# Interface mutations in a nanobody designed against formate dehydrogenase subunit delta

The target is formate dehydrogenase subunit delta from Halomonadaceae.

Target sequence: MALQQDEHLVRMVNQIAANLGGGRDEVQAVESIRNHVEKFWARSMKQRLIASLAKDDNELAPLARLATQQLAERQAQKER

Starting nanobody, numbered sequentially along the chain: EVQLVESGGGLVQAGGSLRLSCVASGITVRNSALAWYRQPPGNERDWVATIFPEMTMYADSVKGRFTVSRDNAKNTLYLQMNSLEPEDTATYYCWDYINPIWGQGTLVTVSS

The two are predicted to dock like this:
Amino acid sequence: MALQQDEHLVRMVNQIAANLGGGRDEVQAVESIRNHVEKFWARSMKQRLIASLAKDDNELAPLARLATQQLAERQAQKER
Amino acid sequence: EVQLVESGGGLVQAGGSLRLSCVASGITVRNSALAWYRQPPGNERDWVATIFPEMTMYADSVKGRFTVSRDNAKNTLYLQMNSLEPEDTATYYCWDYINPIWGQGTLVTVSS
């Protein structure tokens, strides 16, 4: 079964969150995930990940969702 | 320990083709989200392409000219570069989104 691009991106950020979230408090984990995505993901990938927040049935894990919300907030501030 | 080793770079004339390899250890290429980046001389690294298990995304500047593929038996990621232009001159790196490490890269020089 082929996945849409945003579903692949959601699965990838969930895996990153699982890798970076262990053994850390929530604030530090969320910032680490956000920093990873901000630093290393292409702009088009970040834009698609952010757009996934609008889908009610997105499968973002809790920490990945928080990190993506921070990313969206920061990107919206830069685009005003 | 995750290691990614790029190879296959060299000197090629504009319009030519070249295939780069990235041999992985410590991860399974089949299941990984991996990328190709390139760093032109004196510039920052630029995203080239990302491969997921079932699809690939490309930068606009390389769409139609570059193709990413993998050989799961050899645990290797490939970048097939066609219709090369001098602007493609760069050191090319493969990269793992989950374990964000960089290899030493492989230099591609495209002469006119």
């Amino acid at each position: 079964m082929a996945l849409q691009q945003d579903e692949h991106l959601v699965r990838m950020v969930n895996q990153i969150a699982a890798n970076l979230g262990g053994g850390r408090d929530e604030v530090q984990a969320v910032e680490s995930i956000r920093n990873h995505v901000e630093k290393f993901w292409a702009r088009s990938m970040k834009q698609r990940l952010i757009a996934s927040l609008a889908k009610d049935d997105n499968e973002l894990a809790p920490l990945a969702r928080l990190a993506t919300q921070q990313l969206a907030e920061r990107q919206a501030q830069k685009e005003r | 320990e995750v290691q990614l080793v790029e190879s296959g770079g060299g000197l090629v004339q504009a319009g030519g083709s070249l295939r780069l390899s990235c041999v992985a250890s410590g991860i399974t290429v089949r299941n990984s989200a991996l990328a190709w980046y390139r760093q032109p001389p004196g510039n920052e690294r630029d995203w080239v392409a990302t491969i997921f298990p079932e699809m690939t995304m490309y930068a606009d500047s390389v769409k139609g000219r570059f193709t990413v593929s993998r050989d799961n038996a050899k645990n290797t990621l490939y970048l097939q570069m066609n219709s090369l232009e001098p602007e493609d001159t760069a050191t090319y790196y493969c990269w793992d989104y989950i374990n964000p490490i960089w290899g030493q890269g492989t230099l591609v020089t495209v002469s006119s």

All structures and binding outcomes here are computed predictions, not measurements.

## CDR3 and the neighboring CDR2 loop

The first mutant, I98F/P100F, alters the binder's CDR3. Ile98 rests on target Gln15 and makes a backbone hydrogen bond to target Asn19, while Pro100 lies against target His36. Against the starting design, the pair is predicted to make a far better binder. Phe98 keeps the old contacts and adds target Met12 and Ile16, and Phe100 adds target Leu20, although binder Tyr97 loses a backbone hydrogen bond to target His36. The rings probably cover more nonpolar helix surface, but neither is tested alone. This mutant becomes the parent.

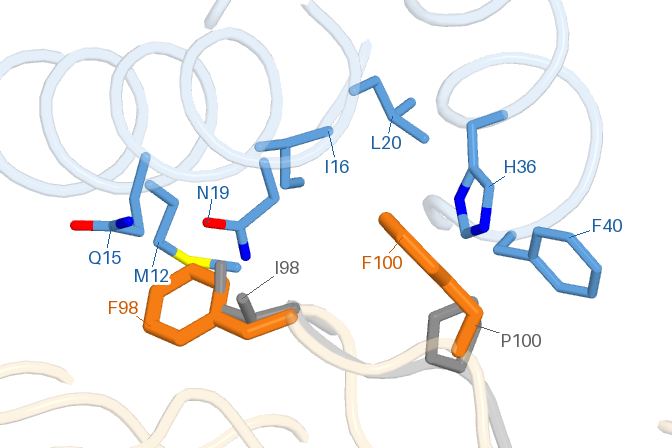
I98F/P100F, with old side chains gray, new ones orange, and target residues including Met12, Ile16, Leu20 and His36 blue. These views use one predicted model apiece and draw its polar contacts as dashes; the text counts only contacts that most of the models share.

P53L/F98Q replaces CDR2 Pro53, which grazes target His8, and Phe98, which covers target Met12, Gln15 and Ile16. The predicted effect is strongly unfavorable for binding. Leu53 rests on target His8, and Gln98 hydrogen-bonds to target Gln15 but gives up Met12 and Ile16. A polar bond seems a poor exchange for nonpolar cover, though Leu53 may also contribute.

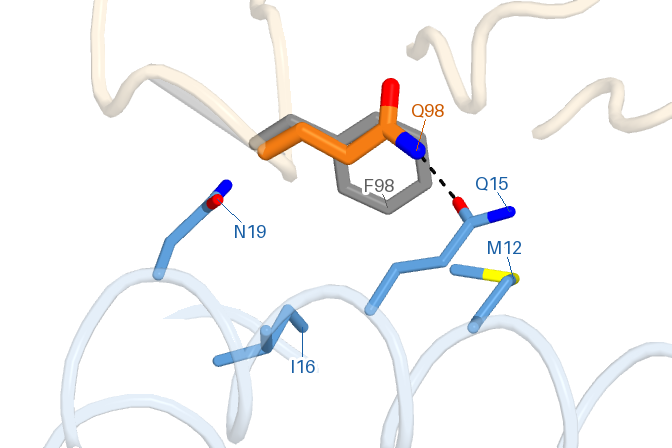
F98Q beside target Met12, Gln15, Ile16 and Asn19.

F52R/Y97P/F100N removes the rings that meet target Arg11 and Met12 (binder Phe52, in CDR2), Met12, Trp41 and Met45 (binder Tyr97, in CDR3), and Leu20 and His36 (binder Phe100). With these mutations, modeled association seems to deteriorate sharply. No reliable pose emerges, so lost aromatic packing is only a plausible cause.

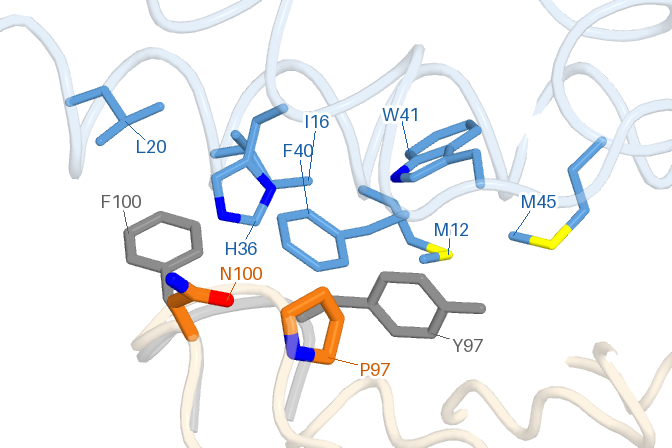
Y97P/F100N laid onto the parent's pose, near target Met12, Leu20, His36, Trp41 and Met45.

M55F/Y97F/F98S changes CDR2 Met55, which touches target His8 and Leu9, and both CDR3 rings on target Met12. After these mutations, predicted affinity is much lower. The binder cannot be placed with confidence. Serine is probably too small and polar to replace Phe98, but its effect is not isolated.

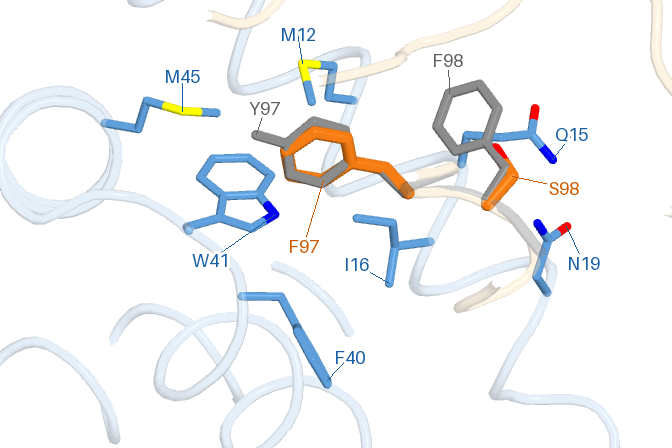
Y97F/F98S laid onto the parent's pose, near target Met12, Gln15, Ile16 and Trp41.

## Around target Met45, Leu9 and His36

T50L/Y97F alters CDR2 Thr50, which touches target Met45, and Tyr97, which sits against target Met12, Trp41 and Met45. Against the parent, the mutant is predicted to be a poorer binder. Both positions keep their partners, while Leu50 adds target Met12 and Phe97 adds target Phe40. These contacts do not explain the decline.

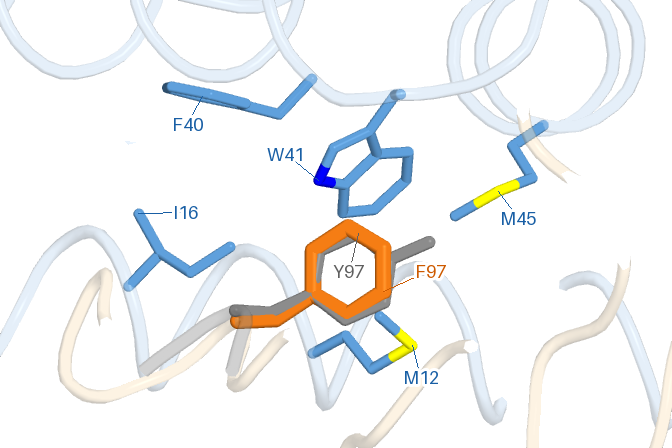
Y97F among target Met12, Phe40, Trp41 and Met45.

M55E/M57D puts acids into CDR2, where Met55 contacts target His8 and Leu9, and Met57 contacts target Leu9, Ser44 and Met45. The computed effect on binding is strongly unfavorable. Glu55 touches target Gln5 and forms a salt bridge with target Arg48, which binder Asp57 only brushes. The charge pair apparently cannot make up for the methionines' packing.

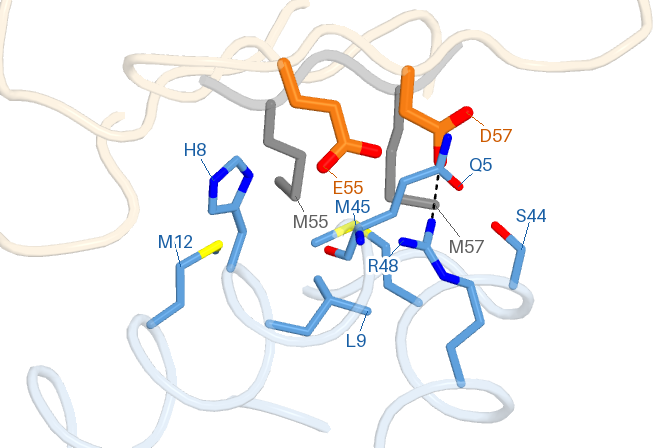
M55E/M57D near target Gln5, Leu9, Met45 and Arg48.

Y97V/F100Y shrinks the CDR3 side chain on target Met12, Trp41 and Met45, and adds a hydroxyl to the ring on target Leu20 and His36. With this pair, modeled association seems to deteriorate greatly. The pose is uncertain, but valine may be too short to fill the tyrosine's place.

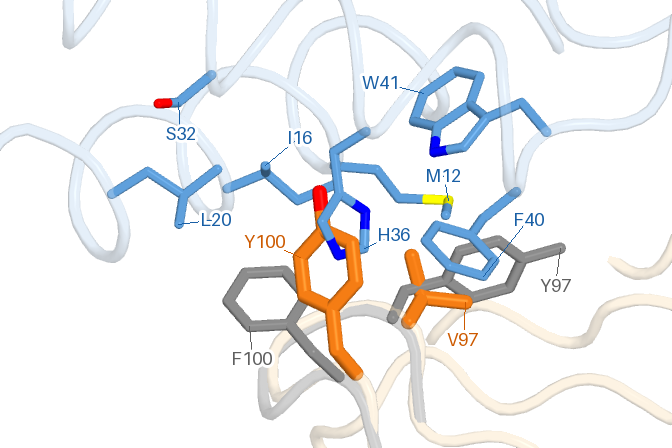
Y97V/F100Y laid onto the parent's pose, near target Met12, Leu20, His36 and Trp41.

M55A/F100T shortens Met55, which lies on target His8 and Leu9, and Phe100, which lies on target Leu20 and His36. Afterward, expected affinity is much lower. Ala55 only skims target Gln5 and His8, Thr100 hardly reaches target His36, and binder Phe98 loses its backbone bond to target Asn19. Both replacements seem too small to pack well.

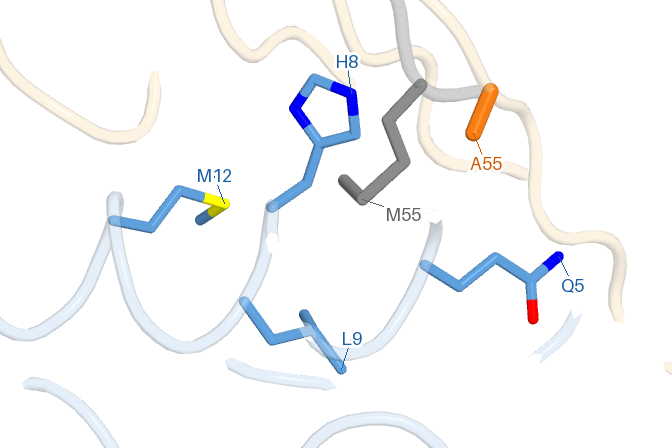
M55A beside target Gln5, His8, Leu9 and Met12.

F98L/F100G replaces the CDR3 rings that together cover target Met12, Gln15, Ile16, Leu20 and His36. Against the parent, it is predicted to bind far more poorly. No dependable complex is found. Reduced cover and a more flexible loop are both possible reasons.

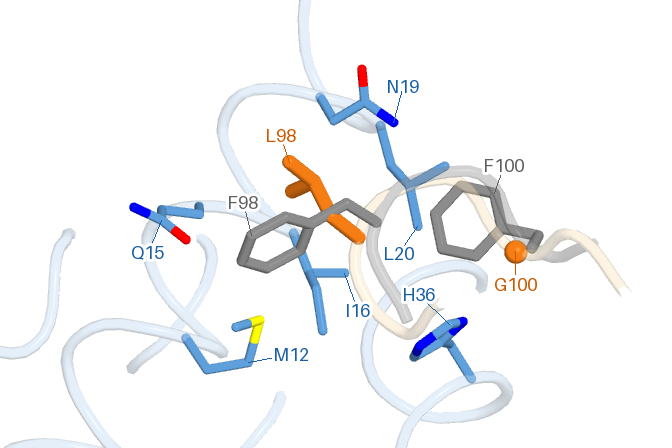
F98L/F100G near target Met12, Ile16, Leu20 and His36.

## Along the target helix bearing Met12

F52W/E54L/M57S changes CDR2, where Phe52 meets target Arg11 and Met12, the Glu54 backbone bonds to target His8, and Met57 meets target Leu9, Ser44 and Met45. The predicted effect is highly unfavorable for binding. With no trustworthy pose, crowding by Trp52 and lost packing at Ser57 remain conjectures.

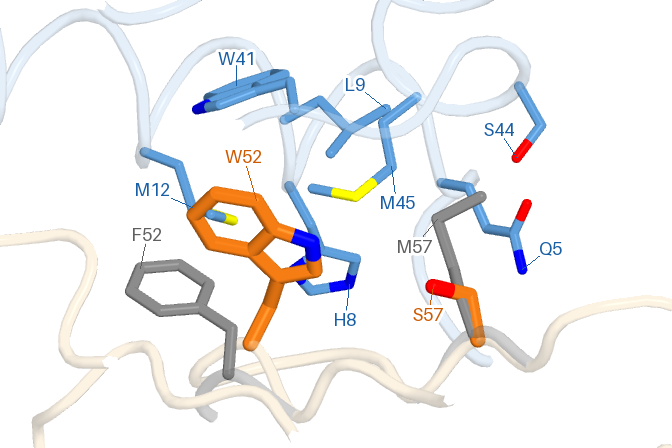
F52W/M57S laid onto the parent's pose, near target His8, Leu9, Met12 and Met45.

T50W/F52V/M55S enlarges Thr50, beside target Met45, and shrinks Phe52 and Met55, which together touch target His8, Leu9, Arg11 and Met12. With these mutations, computed association seems to weaken greatly. Trp50 reaches target Leu9 and Met45, the very partners that binder Met57 loses. Val52 touches target His8 and Met12, and Ser55 only target His8. The tryptophan may displace a useful neighbor while the smaller residues cover less helix.

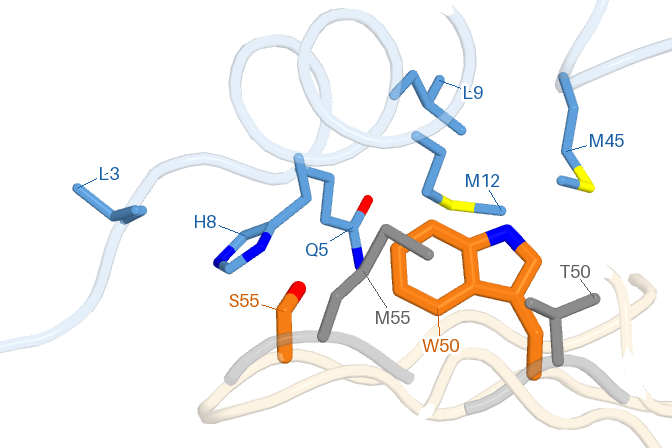
T50W/M55S near target His8, Leu9, Met12 and Met45.

F98K/F100W puts a charge where Phe98 covers target Met12, Gln15 and Ile16, and enlarges the ring on target Leu20 and His36. After the exchange, predicted affinity is far lower. The binding geometry is unresolved, but lysine plausibly suits this largely nonpolar patch badly.

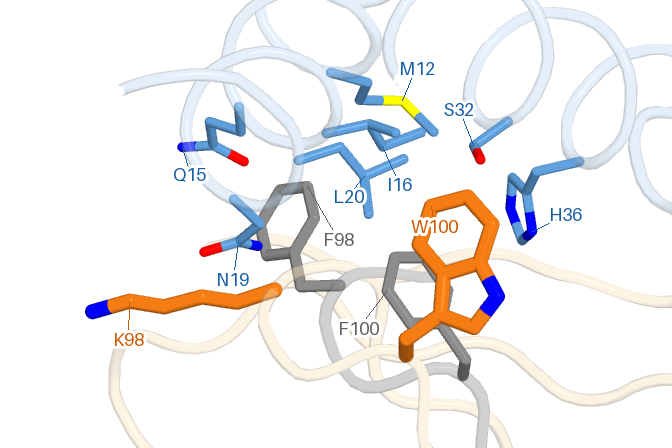
F98K/F100W near target Met12, Ile16, Leu20 and His36.

M57L/W95F/F98Y makes conservative changes to the binder side chains on target Leu9, Ser44 and Met45 (position 57), Phe40 (position 95, in CDR3), and Met12, Gln15 and Ile16 (position 98). Against the parent, the mutant is predicted to be a much poorer binder. No convincing pose is available to explain why, though exact shape may matter as much as chemical class.

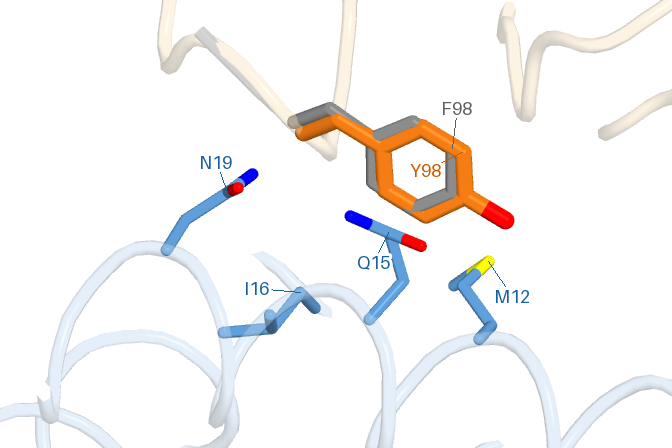
F98Y beside target Met12, Gln15, Ile16 and Asn19.

## The loops facing target His36 and His8

S32N/P53G/F100M changes CDR1 Ser32, which has no stable target contact, Pro53, which grazes target His8, and Phe100, which rests on target Leu20 and His36. The predicted effect is favorable for binding. Asn32 and Gly53 engage no more than their predecessors. Met100 keeps only target His36, and binder Tyr97 regains its backbone hydrogen bond to that histidine. A flexible methionine may let CDR3 settle, but no single mutation can be credited. All three are carried forward in the new parent.

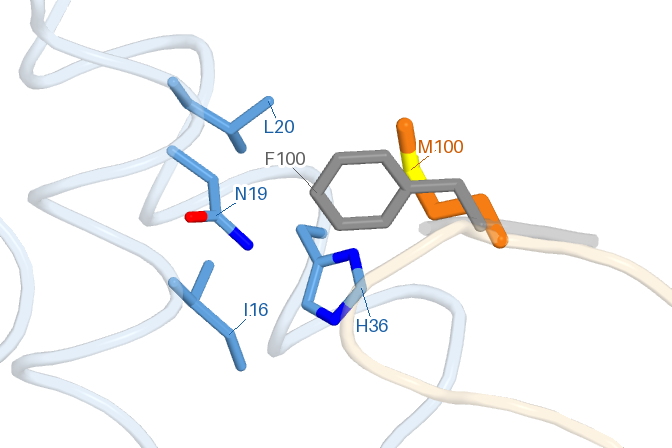
F100M near target Ile16, Asn19, Leu20 and His36.

E54H/M100R replaces Glu54, whose backbone bonds to target His8, and Met100, which lies on target His36. With this pair, modeled association seems to deteriorate severely. The mutant has no well-defined pose. Arginine's charge may fit poorly near target Leu20 and Phe40, although binder His54 could also be responsible.

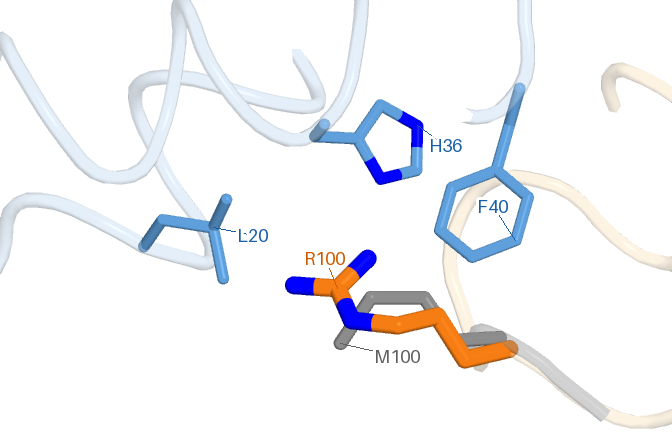
M100R laid onto the parent's pose, near target Leu20, His36 and Phe40.

T50K/G53D/M55L alters Thr50, against target Met45, Gly53, in faint contact with target His8, and Met55, against target Gln5, His8 and Leu9. After these mutations, predicted affinity is lower. Lys50 still touches target Met45 and Asp53 forms a salt bridge with target Arg11, but Leu55 retains only target His8. Reduced packing, or a charge beside target Met45, may outweigh the salt bridge.

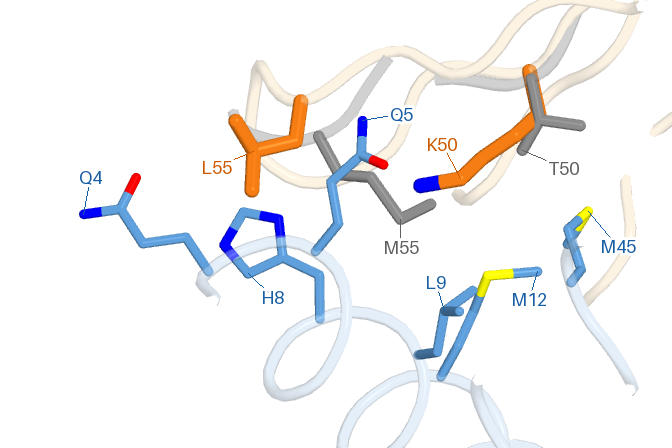
T50K/M55L near target Gln5, His8, Leu9 and Met45.

F52W/M55Q/F98L changes the binder residues on target His8, Arg11 and Met12 (position 52), Gln5, His8 and Leu9 (position 55), and Met12, Gln15 and Ile16 (position 98). Against the parent, it is predicted to bind far more weakly. Its placement is unreliable, so a disturbed fit along this helix is only an inference.

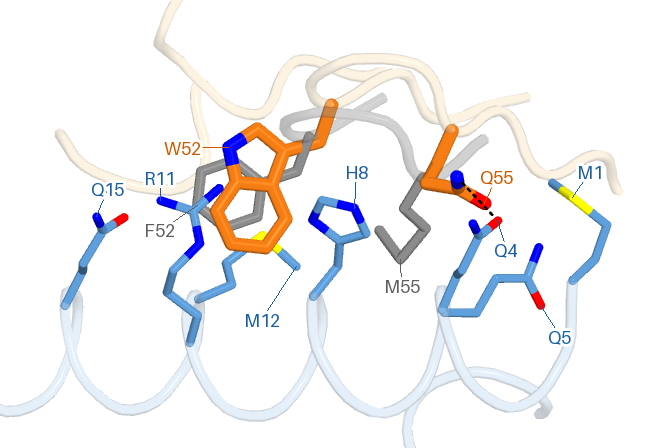
F52W/M55Q near target Gln5, His8, Arg11 and Met12.

Y97G/F98M removes the adjacent CDR3 rings that together touch target Met12, Gln15, Ile16, Trp41 and Met45. The computed effect is strongly unfavorable for binding. No credible pose results. Glycine probably leaves a cavity and loosens the loop, and the parent is retained.

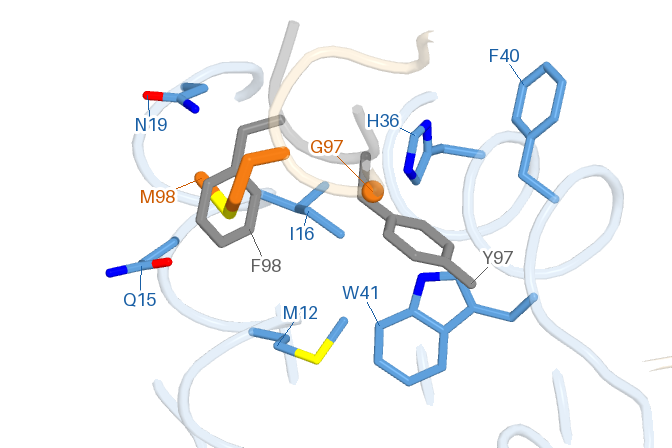
Y97G/F98M near target Met12, Ile16, His36 and Trp41.

## The whole interface

The best design carries S32N/P53G/I98F/P100M relative to the start and is predicted to bind far better, with a confidently modeled interface.

Final sequence: EVQLVESGGGLVQAGGSLRLSCVASGITVRNNALAWYRQPPGNERDWVATIFGEMTMYADSVKGRFTVSRDNAKNTLYLQMNSLEPEDTATYYCWDYFNMIWGQGTLVTVSS

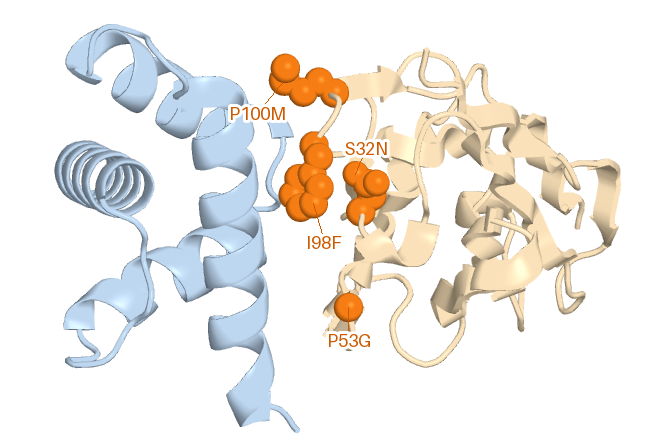
The final complex, with the target pale blue, the binder pale orange, and side chains that differ from the start as orange spheres.

The predictions favor nonpolar cover around target Met12, supplied by binder Phe52, Tyr97 and Phe98. They also favor long, flexible, nonpolar side chains at binder positions 55 and 57, where methionines span target His8, Leu9 and Met45. At position 100, methionine or phenylalanine against target His36 appears in the improved designs. A small residue seems preferable at position 50, since every mutant enlarging the threonine fares worse. Binder Tyr37, Trp95 and Trp102 engage target Phe40, and binder Trp47 meets target Ala42 and Met45, but these positions are little tested or untested.

The predictions disfavor trading this packing for small, polar or charged side chains, even when a hydrogen bond or salt bridge is gained. Mutants with larger rings at positions 52, 98 or 100 also fare badly. Because every mutant combines mutations, these preferences for individual positions remain inferences.